# Fitting a nanobody to a SiaC family protein

How does a binder cover an oily patch while satisfying the charges around it? On this SiaC family regulatory phosphoprotein domain-containing protein from a Flavobacteriales bacterium, hydrophobic side chains from a helix and a strand lie beside aspartates and arginines. Each outcome below, like each structure, reflects how a prediction model sees the interface, and none comes from an experiment.

Target: MEKWTIEASDRSPSVVLDRQESILKIDGRSYPEEGMDFFDPIVLRVKRLLETEMPIRIVHLRLEHYHSATSKAIAELFNTLVKAKAMGHEVKIIWEYEEDDDGIQEDIDMFVESYNLPFDIRHTEFT

Starting nanobody: QVQLQESGGGLVQPGGSLRLSCAASGTISSNPYMGWYRQAPGKERELVASILSPDDTVYAESVEGRFTISRDNVKNTLYLQMNSLKPEDTAMYYCRDYNSGSWGQGTQVTVSS

This is the structural model for those sequences.
Amino acid sequence: MEKWTIEASDRSPSVVLDRQESILKIDGRSYPEEGMDFFDPIVLRVKRLLETEMPIRIVHLRLEHYHSATSKAIAELFNTLVKAKAMGHEVKIIWEYEEDDDGIQEDIDMFVESYNLPFDIRHTEFT
Amino acid sequence: QVQLQESGGGLVQPGGSLRLSCAASGTISSNPYMGWYRQAPGKERELVASILSPDDTVYAESVEGRFTISRDNVKNTLYLQMNSLKPEDTAMYYCRDYNSGSWGQGTQVTVSS
């Protein structure tokens, strides 16, 4: 499959993996408890792809609202990308956020400081 | 709303096989994103296998090569074929529909020598 898509719901984002363009996009809202393990298979799949098959050049995050459990999933994803970068993969993170909550900006700042990855942080008004 | 009903658990000897089933009913996505988790006593629930799309599956390292996840789209049933079972596989196994956020009630698998 050259492209796969997980549709967004009221409490979970859409996820698009485009293998031809080497882009992973996660877009929407990630709300609490019921969605805590939503990212487990996605992170595992990304890890497998980076280890065995094809690069992911761009990870595009556009999350309007998320919970601390989502931060854990993002951290696991970024750990995987740091390892891929160390092996010579070119990886760029585009992180779009809407400035309506100091919490998300603080999280982004912490991730940027903690992970040696090429970040492109963008303030965007979501519709 | 999605309701999930697991079956197929049981007692089996090491090296044996079981096939778990998870029948889904209700409003079901045309592109199901589903998986199996397990929880042993005193441990956290852990991912076993998931179907991300019709052609895309992932497995926990501990079960890869031994377990196969599959789905029958006509019956709306998720399966887990478990071969070469080990005592470490003893757990309550749960079906998860990520689209709706629903869990099944669980089915017990016990691997005992």
């Amino acid at each position: 499959m050259e492209k796969w898509t997980i549709e967004a719901s009221d409490r979970s984002p859409s996820v698009v993996l485009d293998r031809q363009e080497s882009i992973l996009k996660i877009d929407g809202r990630s709300y609490p408890e019921e969605g805590m393990d939503f990212f487990d298979p996605i992170v595992l799949r990304v890890k497998r792809l980076l280890e065995t098959e094809m690069p992911i050049r761009i990870v595009h995050l556009r999350l309007e609202h998320y919970h601390s459990a989502t931060s854990k999933a993002i951290a696991e994803l970024f750990n995987t990308l740091v390892k891929a970068k160390a092996m010579g993969h070119e990886v760029k993170i585009i992180w779009e956020y809407e400035e309506d909550d100091d919490g998300i900006q603080e999280d982004i700042d912490m991730f940027v400081e903690s992970y040696n990855l090429p970040f492109d942080i963008r303030h965007t008004e979501f519709t | 709303q999605v309701q999930l009903q697991e079956s197929g658990g049981g007692l089996v000897q090491p090296g044996g096989s079981l096939r778990l089933s998870c029948a889904a009913s209700g409003t079901i996505s045309s592109n199901p994103y589903m998986g199996w988790y397990r929880q042993a006593p005193g441990k956290e629930r852990e991912l076993v296998a998931s179907i991300l799309s019709p052609d895309d599956t992932v497995y926990a390292e501990s079960v890869e090569g031994r377990f196969t996840i599959s789905r029958d789209n006509v019956k709306n049933t998720l399966y887990l074929q478990m071969n070469s079972l080990k005592p470490e596989d003893t757990a309550m196994y749960y079906c998860r529909d990520y689209n709706s956020g629903s869990w099944g009630q669980g089915t017990q698998v016990t691997v005992s020598s």

Numbering runs sequentially along each chain, without an antibody scheme. Residues belong to the nanobody unless called the target's. Each candidate is built on, and compared with, the best design so far.

## The hydrophobic patch and its acidic edge

What happens with L52→Y + R96→Y, in CDR2 and CDR3?

Prediction: much worse binding, with no reliable pose. L52 originally nestles against target W4, P41, I42 and R45, while R96 forms a salt bridge with target D37 and hydrogen-bonds to the target's E34 backbone. Crowding at 52 and lost charge at 96 are both plausible causes.

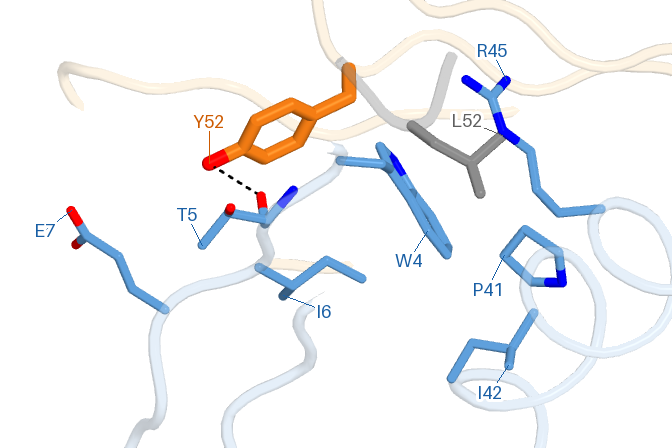
L52→Y near target W4, P41 and I42, with the old side chain gray, the new one orange and the target blue. Each close-up shows one of several predicted models, with close polar atoms joined by dashes; the description keeps to bonds found in a majority of the models.

How does Y33→R + R96→Y fare, bringing in CDR1?

Prediction: it underperforms in silico. Y33 lies against target I6, F38, P41 and I42 and hydrogen-bonds to the F38 backbone. R33 only grazes the target, and Y96 merely brushes target D37, so two anchors weaken together.

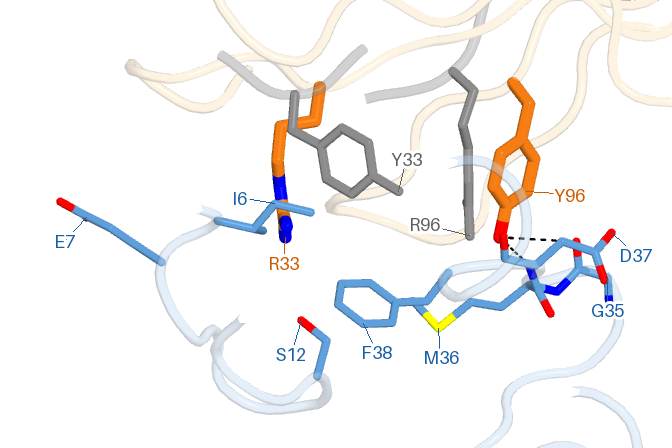
Y33→R + R96→Y beside target I6, D37 and F38.

What about L52→Y + S53→L, neighbours in CDR2?

Prediction: strongly damaging, and the model cannot place the nanobody with confidence. S53 only skims target W4 to begin with. Tyrosine at 52 recurs with a different partner, suggesting that its ring fits poorly.

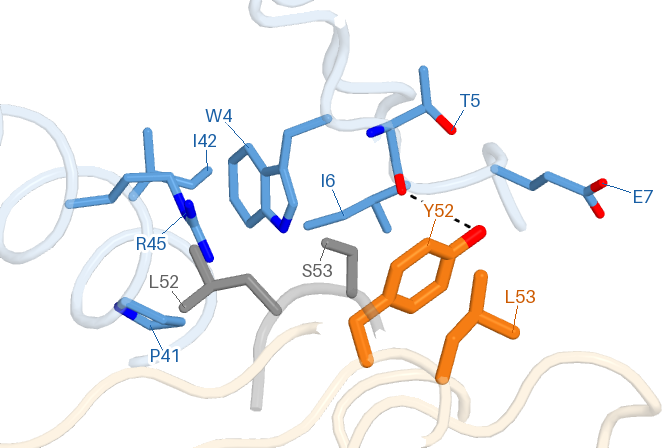
L52→Y + S53→L near target W4, I6 and I42.

What follows from Y33→F + Y98→F, which removes hydroxyls from CDR1 and CDR3?

Prediction: far worse binding, without a dependable pose. Y98 normally rests on target D37, F38 and P41. Both rings survive, so at least one hydroxyl seems important, perhaps that of Y33, given its hydrogen bond.

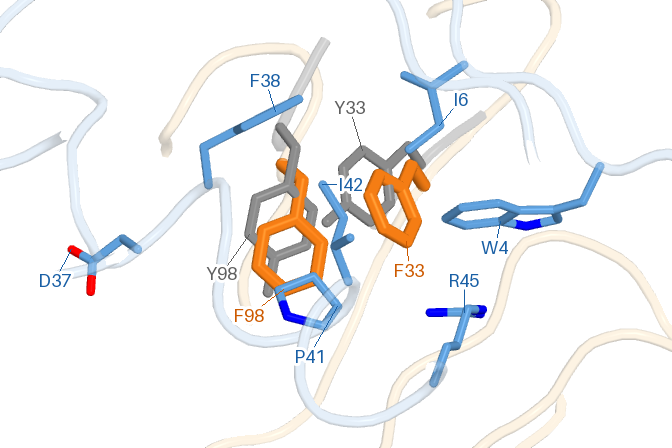
Y33→F + Y98→F around target D37, F38 and P41.

And Y33→A + Y98→R at the same positions?

Prediction: this candidate underperforms badly, and its placement is uncertain. Alanine is short and arginine charged, so neither is likely to cover target F38 and P41 as the rings do.

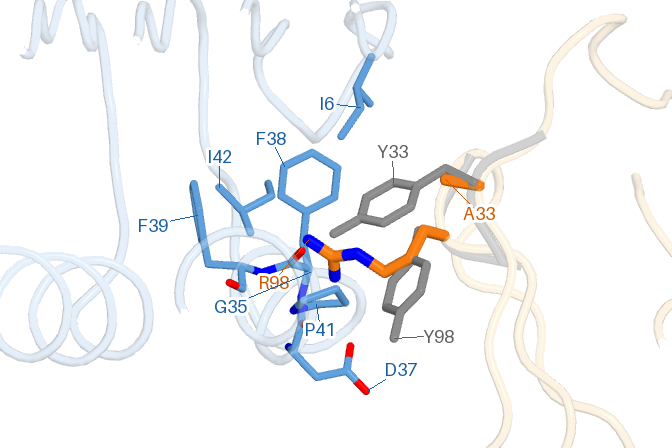
Y33→A + Y98→R overlaid on the starting pose, near target D37, F38 and P41.

How does Y33→R + L52→Y behave?

Prediction: much worse binding, with no convincing arrangement. Both original residues touch target P41 and I42. R33 retains a pose when paired with Y96, which casts further suspicion on Y52.

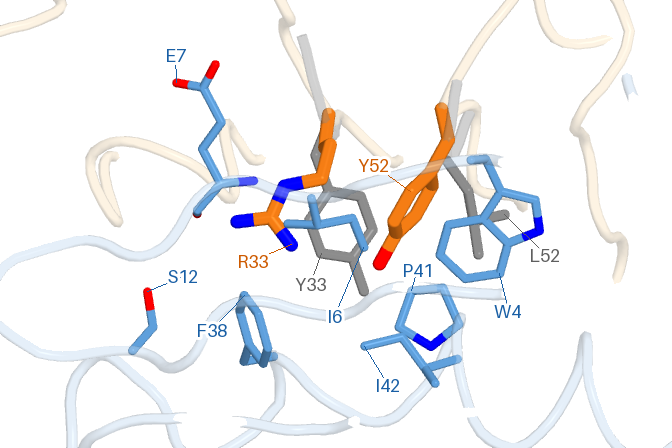
Y33→R + L52→Y overlaid on the starting pose, near target W4, F38 and I42.

What does S53→L + R96→N do?

Prediction: it is damaging. Neither new residue keeps a stable contact, and L52 slips off target P41 and R45. Short, neutral asparagine cannot reproduce the salt bridge to target D37, a likely part of the cost.

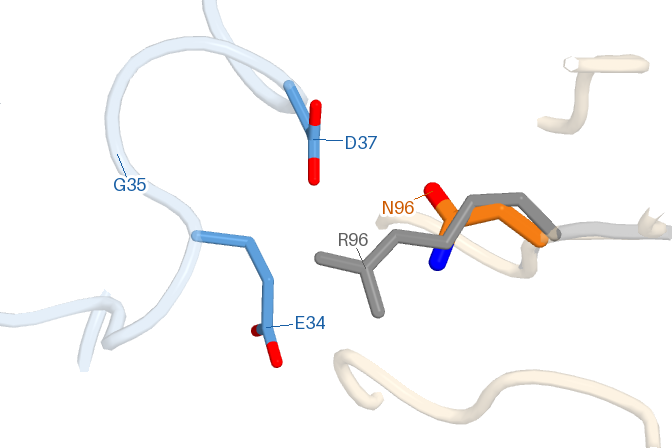
R96→N beside target E34, G35 and D37.

## CDR2, neighbouring loops and the basic edge

What comes of Y33→K + D56→E?

Prediction: far worse binding, and no trustworthy pose. D56 in CDR2 hydrogen-bonds to target W4 and pairs with target R45. Glutamate keeps that charge but may overreach, while lysine brings a charge to the hydrophobic patch.

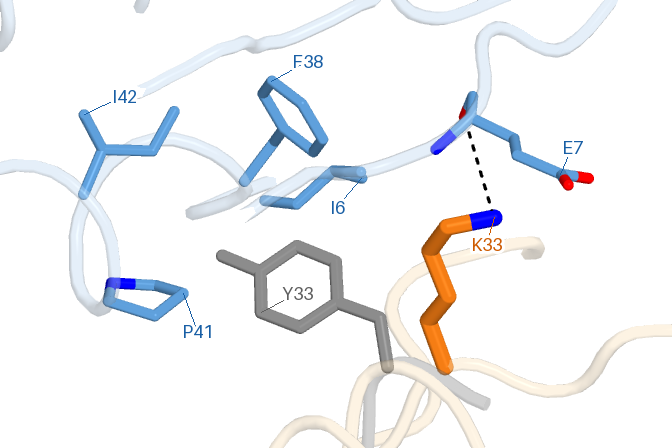
Y33→K near target I6, F38 and I42.

How does V58→L + Y59→F fare, further along CDR2?

Prediction: severely damaging, leaving the pose unresolved. V58 sits against target P41, L44 and R45, where leucine may be too long. Y59 bonds to target R48 through its backbone, which phenylalanine retains, so the contacts do not explain any cost there.

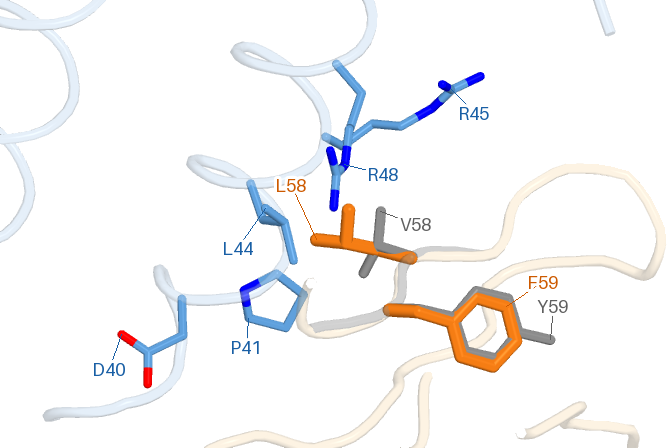
V58→L + Y59→F overlaid on the starting pose, near target L44, R45 and R48.

And D56→Y + Y59→F?

Prediction: it underperforms by a wide margin, again without a credible pose. Tyrosine cannot form the salt bridge to target R45, though F59, shared with the previous candidate, may also contribute.

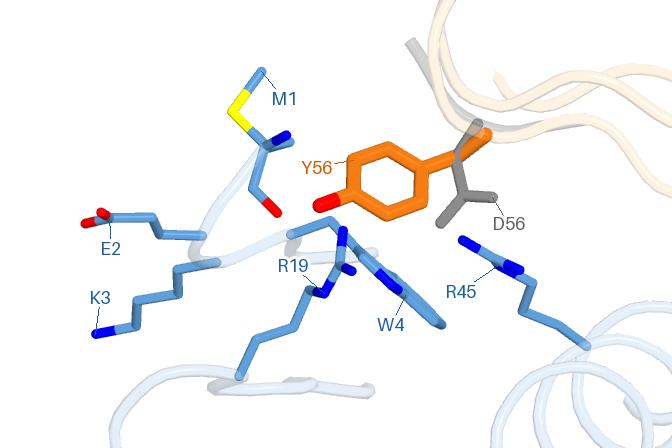
D56→Y overlaid on the starting pose, near target W4 and R45.

What happens when Y33→T + V58→A shrinks two side chains?

Prediction: worse binding. T33 has no lasting contact, and A58 keeps target L44 and R45 but loses P41. Y98 also lifts off target D37 and F38. New contacts elsewhere, including an S50 backbone bond to target R45, apparently fail to compensate.

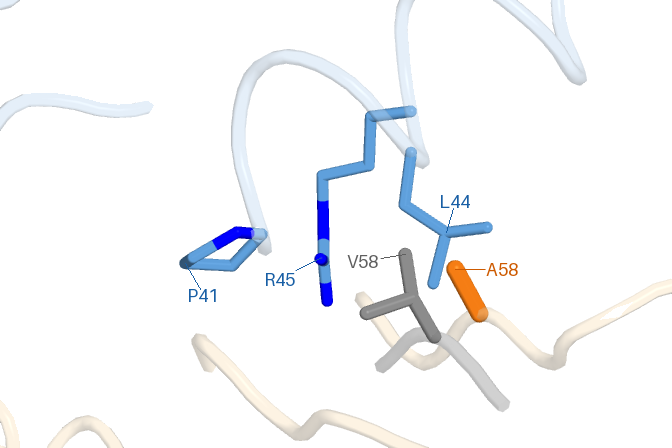
V58→A beside target P41, L44 and R45.

What about Y33→W + N99→D, in CDR1 and CDR3?

Prediction: much worse binding, with no settled pose. Tryptophan is bulkier than tyrosine and lacks its hydroxyl. N99 only brushes target S9, but a new negative charge near an acidic region could also hurt.

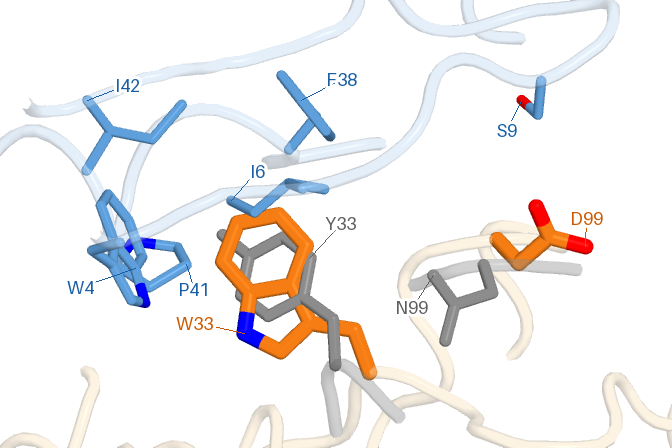
Y33→W + N99→D near target I6, S9 and F38.

How does CDR2 respond to D55→F + D56→W?

Prediction: heavily damaging, and the nanobody's position becomes unclear. D55 has only a glancing contact with target M1. Losing D56's pairing with target R45 seems the likelier cause, although added bulk may matter.

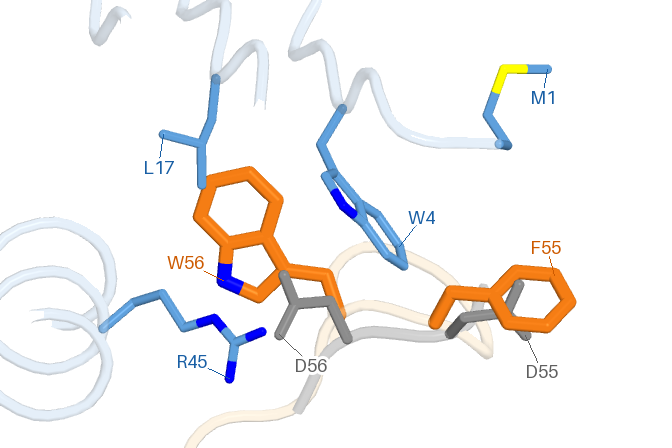
D55→F + D56→W near target M1, W4 and R45.

## The target's strand and adjacent helix

What does L52→V + D55→I do?

Prediction: tolerated, with about the same binding. V52 touches target W4 and I6 but gives up P41, I42 and R45, while I55 settles against target M1. Gains and losses may cancel, and the starting design stays.

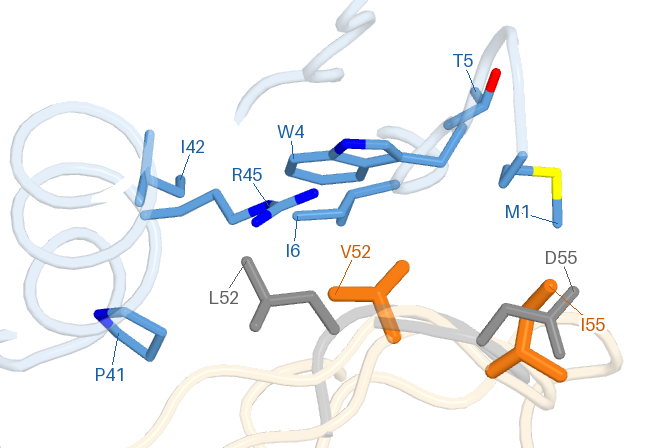
L52→V + D55→I near target M1, W4 and I6.

How does P54→V + N99→F fare, in CDR2 and CDR3?

Prediction: it outperforms in silico and becomes the best design so far. Position 54 has no persistent contact before or after, whereas F99 reaches target I6. That hydrophobic contact is a plausible gain, though valine could act through loop shape. In the framework, L47 gains target L44, and E61 meets target R48 but approaches the like-charged E51. L52 and D56 lose packing against target R45.

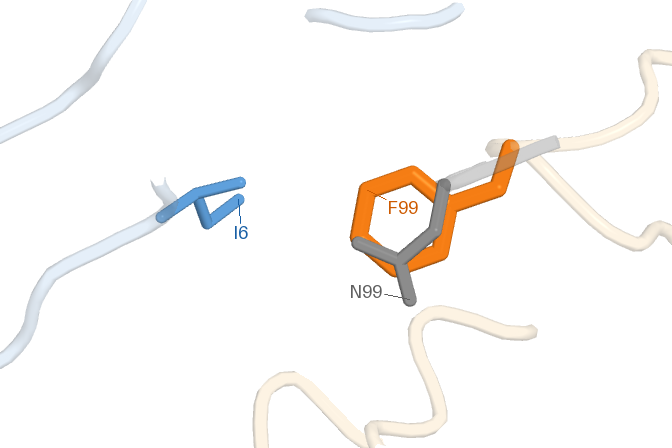
N99→F beside target I6.

With V54 and F99 in place, what does V58→Q + S100→R do?

Prediction: far worse binding. Q58 gains hydrogen bonds to target R45 and the P41 and R45 backbones, but stops packing on P41. In CDR3, R100 loses serine's faint contact with target E34. These contacts hardly explain so large a drop, though burying a polar amide may cost more than its bonds repay.

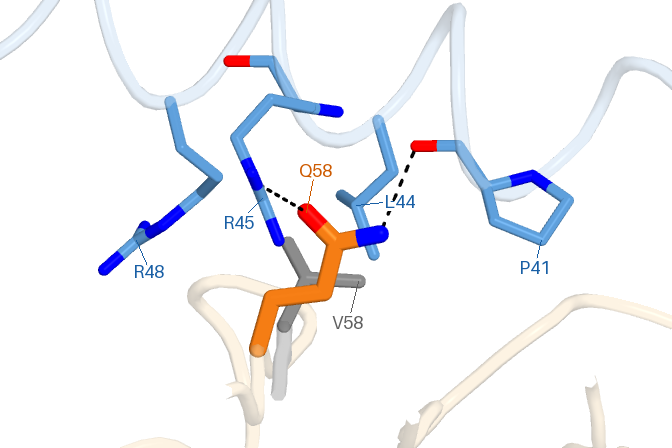
V58→Q beside target P41, L44 and R45.

What follows from L52→I + S53→T, also built on V54 and F99?

Prediction: advantageous, and both replacements are kept. L52 here touches target W4 and P41. I52 loses a backbone bond to W4 but extends the packing to target I6 and R45. T53 now rests against target W4, to which D56 regains its hydrogen bond. The two branched side chains probably fit more snugly, though their contributions cannot be separated.

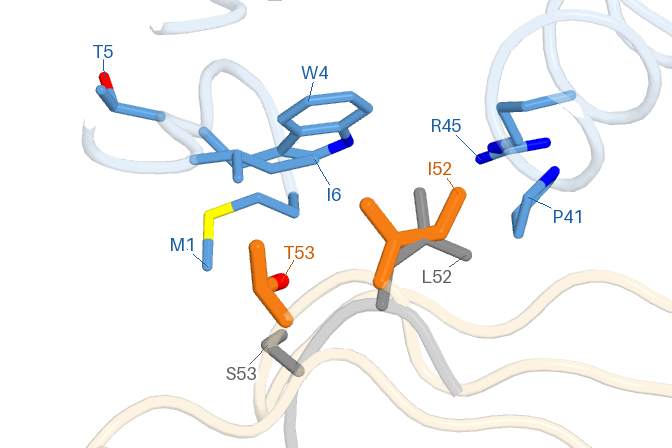
L52→I + S53→T near target W4, I6, P41 and R45.

## The whole interface

The best design overall carries L52→I + S53→T + P54→V + N99→F. It has a confidently modelled interface and is predicted to bind much better than the starting nanobody.

Final nanobody: QVQLQESGGGLVQPGGSLRLSCAASGTISSNPYMGWYRQAPGKERELVASIITVDDTVYAESVEGRFTISRDNVKNTLYLQMNSLKPEDTAMYYCRDYFSGSWGQGTQVTVSS

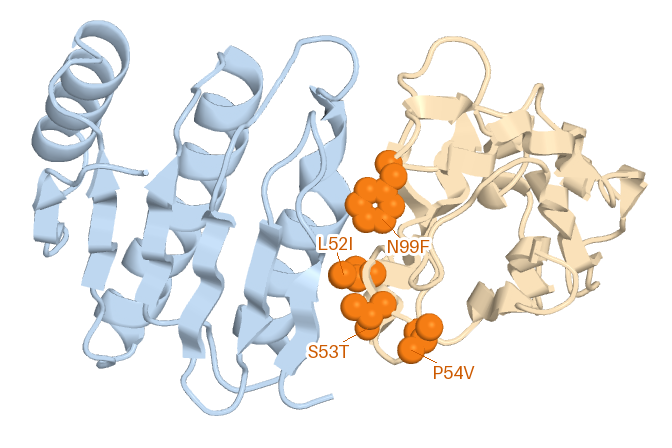
The final complex, with the target pale blue, the nanobody pale orange and the side chains of I52, T53, V54 and F99 as orange spheres.

What does this target want? Replacements come in pairs throughout, so preferences at single positions are inferences. The predictions favor Y33 and Y98 over target F38 and P41, with compact V58 and framework L47 against target P41 and L44. They favor covering target W4 and I6 with a branched aliphatic residue at 52, threonine at 53 and phenylalanine at 99.

Around that core, they favor matched polar partners: R96 with target D37, D56 with target R45, and framework Y37 and E64 with target D40 and R48, respectively. They disfavor tyrosine at 52, phenylalanine at 59, and every tested pair that replaces Y33, D56, V58, R96 or Y98. The modelled gains come from extending hydrophobic packing while those anchors stay in place.